Target, the protein-export chaperone SecB from Enterobacterales: MKINLLKNKIRSLTLTPETTPVKGKKKNIETVDAKIELNNEVYLNKKNKNLFRVKYRLHVSIPHSVIIEMEYDFDFKAEEEVDETIAQSVTLRSAVPNLVYPYIKVYVEQLMTMSGYGQIPLPFVDFNEHPLPSNTQEN

Starting antibody Fv, with its heavy (H:) and light (L:) chains each numbered sequentially: VH: QVQLVQSGAEVKKPGASVKVSCKAFGYTKFTSVIHWVRQAPGQGLEWVGWIILKKDETNYAQKFQGRVTMTRDTSISTAYMELSRLRSDDTAVYYCARSFLPPGSAGPFEYWGQGTMVTVSS VL: DIQMTQSPSSVSASVGDRVTIACRASQSLGDELNWYQQRPGKAPQLLIYAAEWLKSGVPSRFSGSGSGTDFTLTINSLQPEDFATYYCQQMLRFPVTFGGGTKLEIK

Co-folded model of the target and the binder:
Amino acid sequence: MKINLLKNKIRSLTLTPETTPVKGKKKNIETVDAKIELNNEVYLNKKNKNLFRVKYRLHVSIPHSVIIEMEYDFDFKAEEEVDETIAQSVTLRSAVPNLVYPYIKVYVEQLMTMSGYGQIPLPFVDFNEHPLPSNTQEN
Amino acid sequence: QVQLVQSGAEVKKPGASVKVSCKAFGYTKFTSVIHWVRQAPGQGLEWVGWIILKKDETNYAQKFQGRVTMTRDTSISTAYMELSRLRSDDTAVYYCARSFLPPGSAGPFEYWGQGTMVTVSS
Amino acid sequence: DIQMTQSPSSVSASVGDRVTIACRASQSLGDELNWYQQRPGKAPQLLIYAAEWLKSGVPSRFSGSGSGTDFTLTINSLQPEDFATYYCQQMLRFPVTFGGGTKLEIK
């Protein structure tokens, strides 16, 4: 099913320093691994059944550096009318996150750079290969 | 699933205190904000305040400043609301409700506890 | 504080009727308004997020509209389970404020 991104809006955003000490032990030399958790909630529109909104919740943890949490709404228009079954669909688990994640990735990376936390790239993810699980929110 | 389970009903005398618990089930790394909302019999909804489960940070409605204390025990994912110097007009069902991100988020309240009836009578 | 005014405070209606509930804010909210349904003896449940967006699982007979200071919840073709109290809630800023509620009763 073809979908078009219409607009997006950040609903909330926090950046919190993470100050857990890094000890100079033999093994842990300045390796920084971002830990990412992403989930969503789907909303429908009665006035236009081709429209749906996906709210993404993002948690990014970079040990000894920063935690970023964000709620990000994305509005889509589908070629076909959508109903409640979209929440379990391939569209929501693969196509939508493939369109959404680049926005999230760029935003978080720029936020960290501009906020003085350095250039820490987030991974590229192919949601065709790694579909998000079907969920209704924090299942 | 995300689920909020509250402690049982309480009957208190005027001047006493009550402490209601709200246990959150469903693992998440997302910062949870637990709101407390009360409803007197036959009345509407009234926001009491919020607490962040993973931080020692709270925000209380002005009406309850000085009488309400919200605490948490992160090891068991439980928030508490204590209301002191009870009076008869504190009789209400007290709900906990969960929102995410960040301090200052006023909703939506996507998950609600079952409610705890607190009765204040002589 | 943002004052929320709901009208009517109660309405009697029959199964199959169309009902409209109004909510007015003392300040512009943009789209930052939610609707909740509360059945007797139960906790409130989110129906509509951000003025017009139905939560997953909410029947399509519910719709929301409005922006700024004036918002409407509409229920088309009432069902027996829709007899409940409905609340609007602004999510723009603290303190959180709700409308006074609209009790929908069977006629």

All structures and changes in binding were predicted, not measured.

In this model, H:R98K with L:E52Y appeared to leave the starting design, the first reference, far worse at binding. H:Arg98 in CDR-H3 had made no stable target contact, and L:Glu52 in CDR-L2 had only grazed target Leu44, Asn45 and Lys47. The variant could not be placed reliably, and these sparse contacts did not explain the loss.

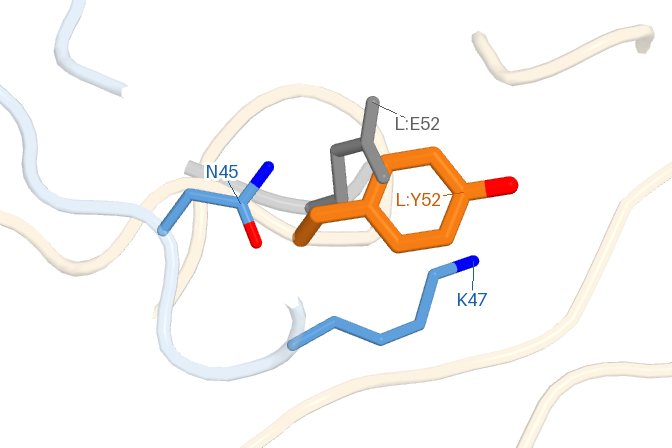
L:E52Y near target Asn45 and Lys47, with the old side chain gray, the new one orange and target residues blue. Each close-up shows one of several predicted models, with close polar atoms joined by dashes; the discussion ignores those that don't recur across predictions.

With H:K55L and H:L101Y, predicted affinity was lower than the reference's. In CDR-H2, leucine lost the faint contact between H:Lys55 and target Thr16. In CDR-H3, H:Leu101 had rested against target Glu71, whereas the larger tyrosine lay against Thr14. Either edit could have been responsible.

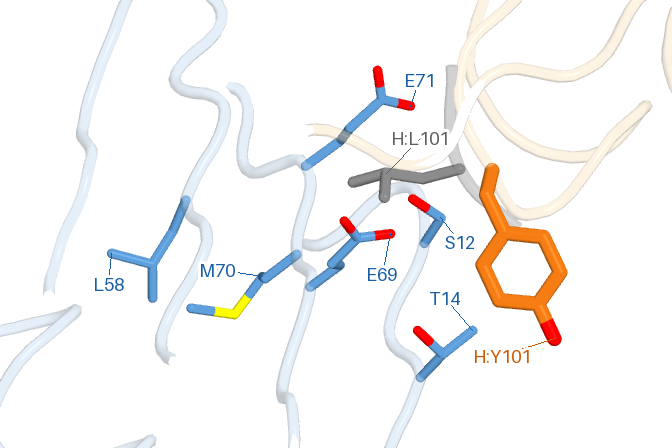
H:L101Y with target Ser12, Thr14, Met70 and Glu71.

The sequence containing H:F30D and H:L101Y was predicted to bind far more loosely, with no dependable binding position. H:Phe30 in CDR-H1 had nestled among target Glu37, Asn39, Arg57, Leu58 and His59. Aspartate would remove that broad aromatic surface and bring a negative charge near Glu37, a plausible cost, although it was not tested alone.

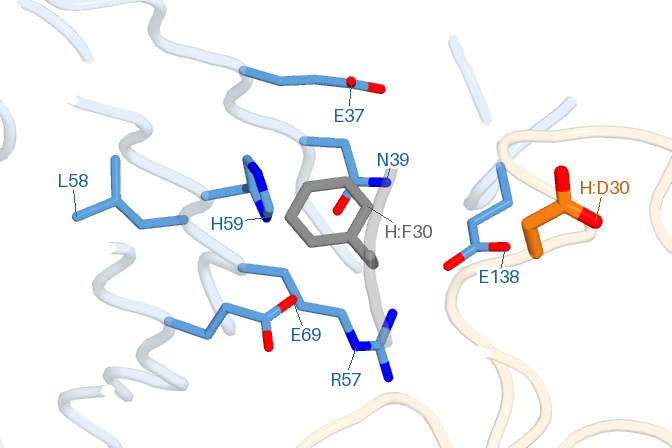
H:F30D, overlaid on the reference pose, with target Glu37, Asn39, Arg57, Leu58 and His59.

Versus the reference, H:P108E with H:E110D bound better in the model. H:Pro108 in CDR-H3 had made no lasting contact, but glutamate formed salt bridges with target Lys55 and Arg57, despite lying near Glu71. The shorter H:Asp110 kept the bridge to Arg57, stayed close to target Glu41 and lost the hydrogen bond to Tyr43. Elsewhere, H:Arg98 came near target Arg57, and L:Lys55 eased off target Tyr43. The new charge pairing probably outweighed these costs. Both edits were carried forward in the new reference.

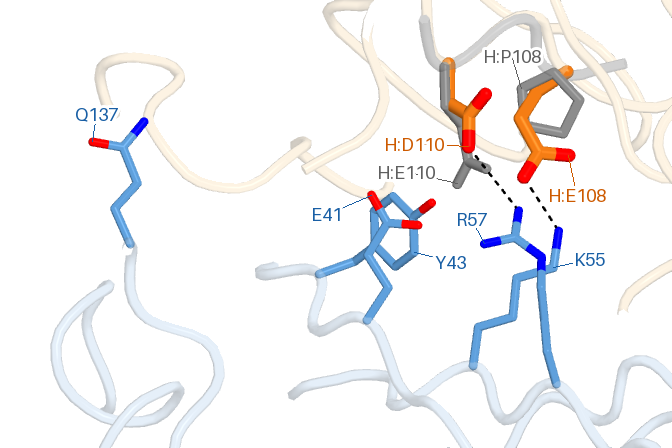
H:P108E and H:E110D with target Glu41, Tyr43, Lys55 and Arg57.

H:T28S with H:K29R appeared to leave modelled binding no better or worse. Serine, like the threonine before it, only brushed target Glu37. H:Arg29 kept the lysine's packing against target His59, adding a backbone hydrogen bond there and a salt bridge to Glu37. Competition from water may have limited the value of these polar contacts. Neither edit was kept.

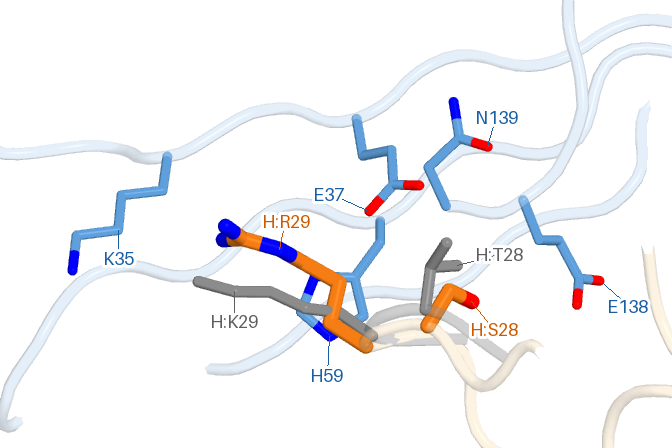
H:T28S and H:K29R with target Lys35, Glu37 and His59.

For H:D110Q with L:K55V, computed affinity seemed about the same, and the reference stood. Neutral glutamine gave up the salt bridge to target Arg57 but also removed a negative charge beside Glu41. In CDR-L2, valine packed against target Tyr43, which the lysine had scarcely reached. Gains and losses may have cancelled.

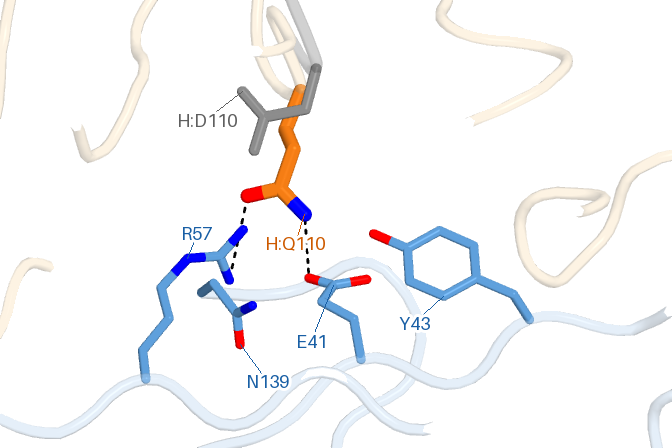
H:D110Q with target Glu41, Tyr43 and Arg57.

The variant carrying H:F100G and H:P103T bound more loosely in the prediction. Glycine removed the ring that had leaned on target Arg57, while threonine traded proline's packing against target Thr14 for a backbone hydrogen bond to Ser12. H:Ser105 gained a backbone bond to target Arg11, but H:Pro102 lost its packing on Ser12, and L:Tyr49 its hydrogen bonds to target Arg11 and Lys55. Losing both an aromatic ring and a rigid proline may have unsettled CDR-H3.

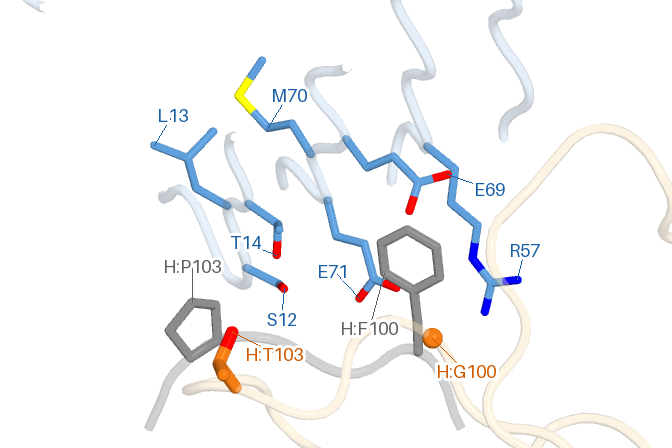
H:F100G and H:P103T with target Ser12, Thr14, Arg57 and Glu71.

Against the reference, H:F100L with L:L54F was predicted to bind far worse, and no convincing complex emerged. H:Phe100 had packed against target Arg57, and L:Leu54 had paired backbone to backbone with target Leu44. That bond needs no particular side chain, but a bulkier one could have displaced CDR-L2. The lost ring at H:100 was another possible cause.

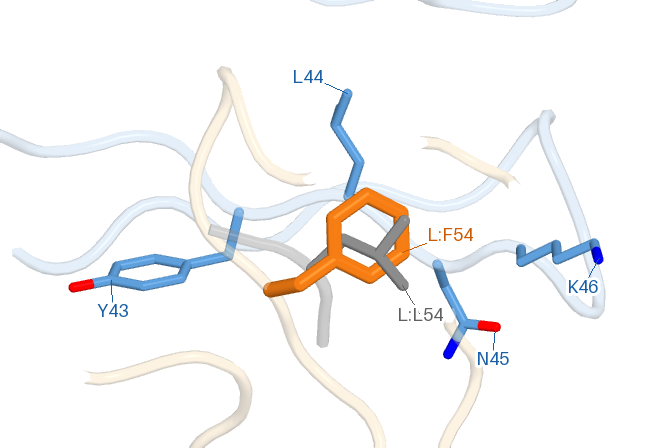
L:L54F beside target Tyr43, Leu44, Asn45 and Lys46.

In this model, L:Y49I with L:W53E left the antibody far worse at binding, without a reliable pose. Framework residue L:Tyr49 had hydrogen-bonded to target Arg11, Lys55 and Asp73 while packing against Tyr43 and Arg53. L:Trp53 had covered target Tyr43 to Asn45, Leu51 to Arg53, and Asp75. Isoleucine cannot make those side-chain bonds, and glutamate lacks the broad face of tryptophan, so together the edits probably dismantled a major anchor.

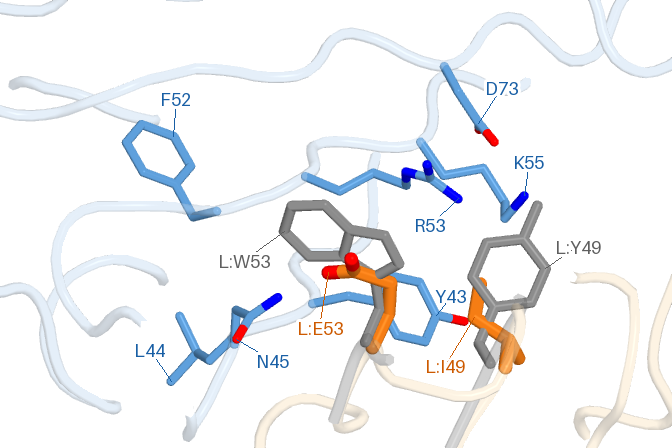
L:Y49I and L:W53E with target Tyr43, Leu44, Arg53, Lys55 and Asp73.

The predicted affinity of the variant with L:D31L and L:Y49F was far lower than the reference's, and its placement was uncertain. L:Asp31 in CDR-L1 had formed salt bridges with target Lys9 and Arg11, which leucine cannot do. Phenylalanine kept the ring of L:Tyr49 but not its hydroxyl. This charged patch seemed to need polar partners, although the two losses could not be separated.

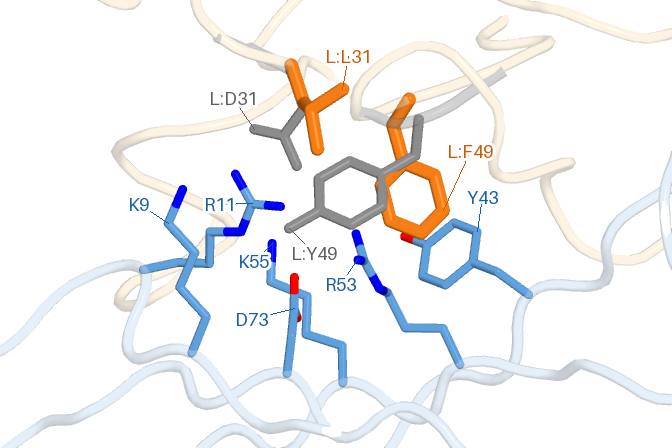
L:D31L and L:Y49F, overlaid on the reference pose, with target Lys9, Arg11, Lys55 and Asp73.

The sequence containing H:P102S and L:K55Y was computed to bind more loosely. Proline had sat against target Ser12, whereas serine only skimmed Arg11 and Ser12. L:Tyr55 packed against target Glu41 and Tyr43 more fully than lysine had, and L:Ser65 gained contact with target Lys47. The added light-chain packing perhaps failed to offset a looser CDR-H3.

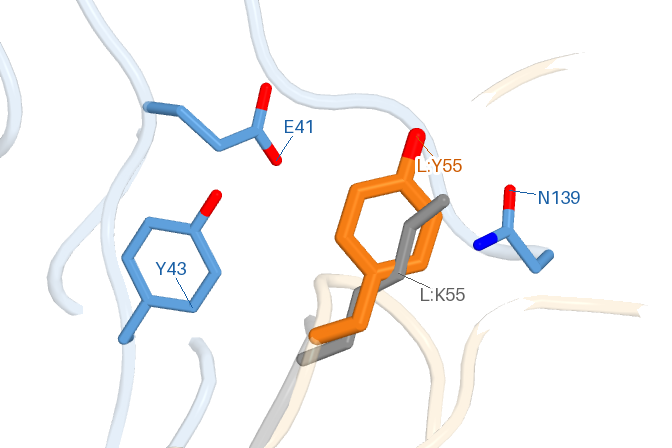
L:K55Y with target Glu41, Tyr43 and Asn139.

Compared with the reference, L:K55Y with L:S56I bound about equally well in the model. Both original residues had been marginal contacts. Tyrosine now lay against target Tyr43, and isoleucine reached Leu44, Glu84 and Ala87, yet the extra surface brought no evident benefit, and neither edit was kept. This pointed to H:P102S as the previous variant's liability, unless isoleucine was masking a cost of the tyrosine.

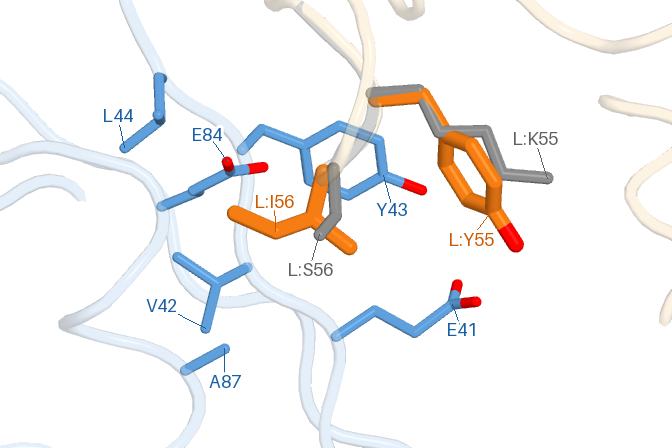
L:K55Y and L:S56I with target Tyr43, Leu44, Glu84 and Ala87.

H:K29D with H:L101Y appeared to make predicted binding far worse. Aspartate largely lost the lysine's packing against target His59, and neighbouring H:Phe30 lost target Asn39. Tyrosine packed against target Ser12 and Glu71, where leucine had only grazed Ser12 and Thr14, and H:Thr31 and L:Lys55 also gained packing. Since arginine had been tolerated at H:29, a short acid near target Glu37 was a plausible culprit, though the tyrosine could have contributed.

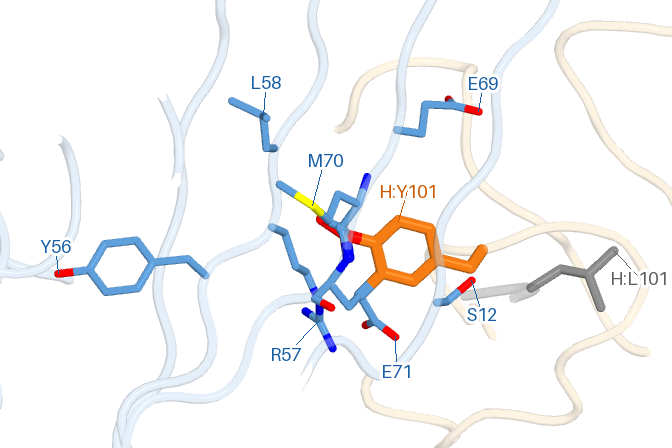
H:L101Y with target Ser12, Arg57, Glu69 and Glu71.

With H:S32Y and H:P102R, modelled affinity was higher than the reference's. H:Ser32 had made no consistent contact, and tyrosine just reached target Arg57. Arginine preserved the packing against target Ser12 and added a hydrogen bond to the backbone of Arg11. H:Phe100 also spread onto target Ser12 and Met70, while H:Arg98 no longer sat close to the like-charged Arg57. The gain may thus have come from a better-seated CDR-H3, with neither edit isolated. Both were carried into the new reference.

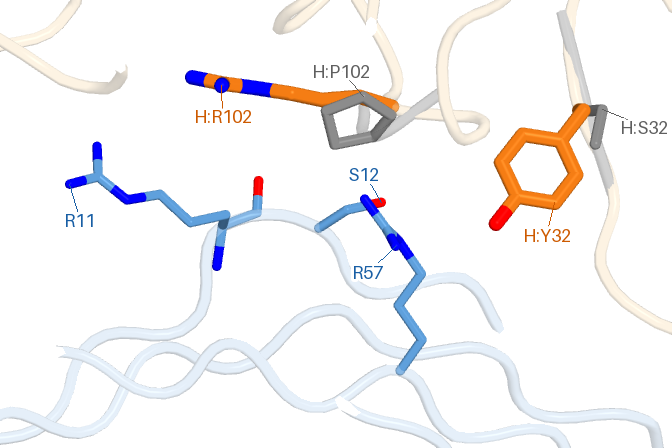
H:S32Y and H:P102R with target Arg11, Ser12 and Arg57.

The variant containing H:F100L and L:Y49V was expected to bind far more loosely. Leucine kept target Arg57 and Glu71 but lost Ser12 and Met70. Valine retained only target Tyr43 from the tyrosine's whole network. H:Leu101 and H:Arg102 lost their hydrogen bonds, the arginine now pairing with target Glu71 close to Lys55, and H:Glu108 lost its bridge to that lysine. Shrinking these aromatic residues apparently disturbed their neighbours too.

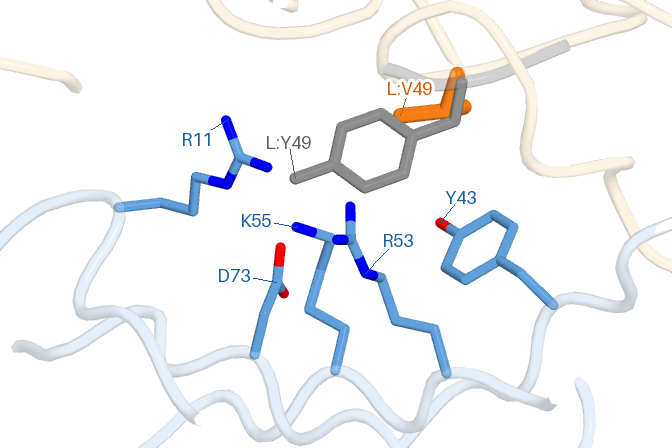
L:Y49V with target Arg11, Tyr43, Arg53, Lys55 and Asp73.

Versus the reference, H:L101Y with L:K55R was predicted to bind about equally well. Tyrosine kept leucine's backbone hydrogen bond to target Ser12 and added packing against Thr14. L:Arg55 kept the lysine's salt bridge to target Glu41 and added packing against Tyr43. Meanwhile, H:Arg102 exchanged its bond to the target Arg11 backbone for packing there and a bridge to Glu71, near the like-charged Lys55. These shifts may have balanced, and the edits were not kept.

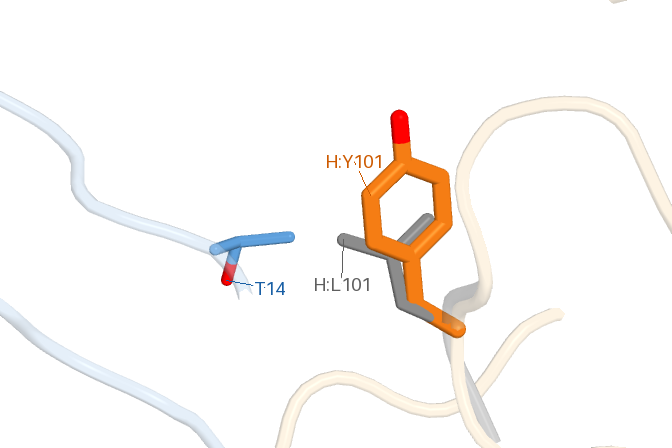
H:L101Y beside target Thr14.

The best design carried H:S32Y, H:P102R, H:P108E and H:E110D, and was predicted to bind far better than the start: VH: QVQLVQSGAEVKKPGASVKVSCKAFGYTKFTYVIHWVRQAPGQGLEWVGWIILKKDETNYAQKFQGRVTMTRDTSISTAYMELSRLRSDDTAVYYCARSFLRPGSAGEFDYWGQGTMVTVSS VL: DIQMTQSPSSVSASVGDRVTIACRASQSLGDELNWYQQRPGKAPQLLIYAAEWLKSGVPSRFSGSGSGTDFTLTINSLQPEDFATYYCQQMLRFPVTFGGGTKLEIK

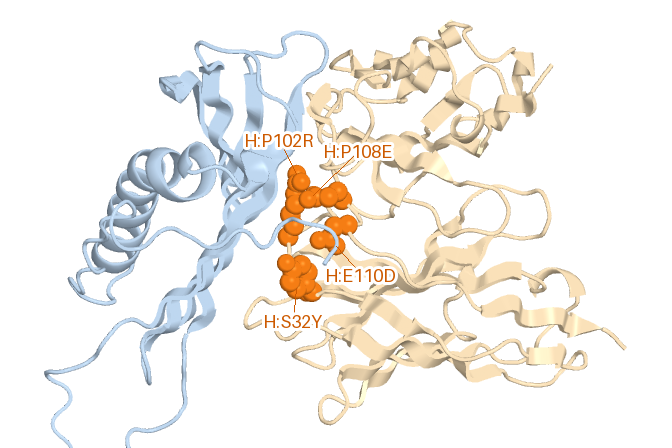
The final complex, with SecB pale blue, the antibody pale orange and the edited side chains as orange spheres.

Overall, the predictions favored aromatic anchors surrounded by matched charges, though paired edits left each position's role an inference. On the light chain, they favored L:Tyr49, with its hydroxyl, among target Arg11, Lys55 and Asp73, and L:Trp53 across the strands bearing target Tyr43 and Arg53. Acids at L:31 and L:32 suited the basic patch of target Lys9 and Arg11, and L:Leu54 supplied backbone pairing with target Leu44.

On the heavy chain, they favored a long basic residue at H:29 and phenylalanine at H:30 near target Glu37 and His59, with another phenylalanine at H:100 against target Arg57. The improvements came with glutamate at H:108 facing target Lys55 and Arg57, alongside H:Asp110, and with arginine at H:102 reaching the target Arg11 backbone, alongside H:Tyr32.

The predictions disfavored variants that shrank the aromatic anchors, put aspartate at H:29 or H:30, or stripped polar partners from target Arg11. The pairs H:R98K with L:E52Y and H:F100L with L:L54F also fared very poorly. Several substitutions were tolerated at L:55, as was isoleucine at L:56, but extra packing there brought no predicted gain.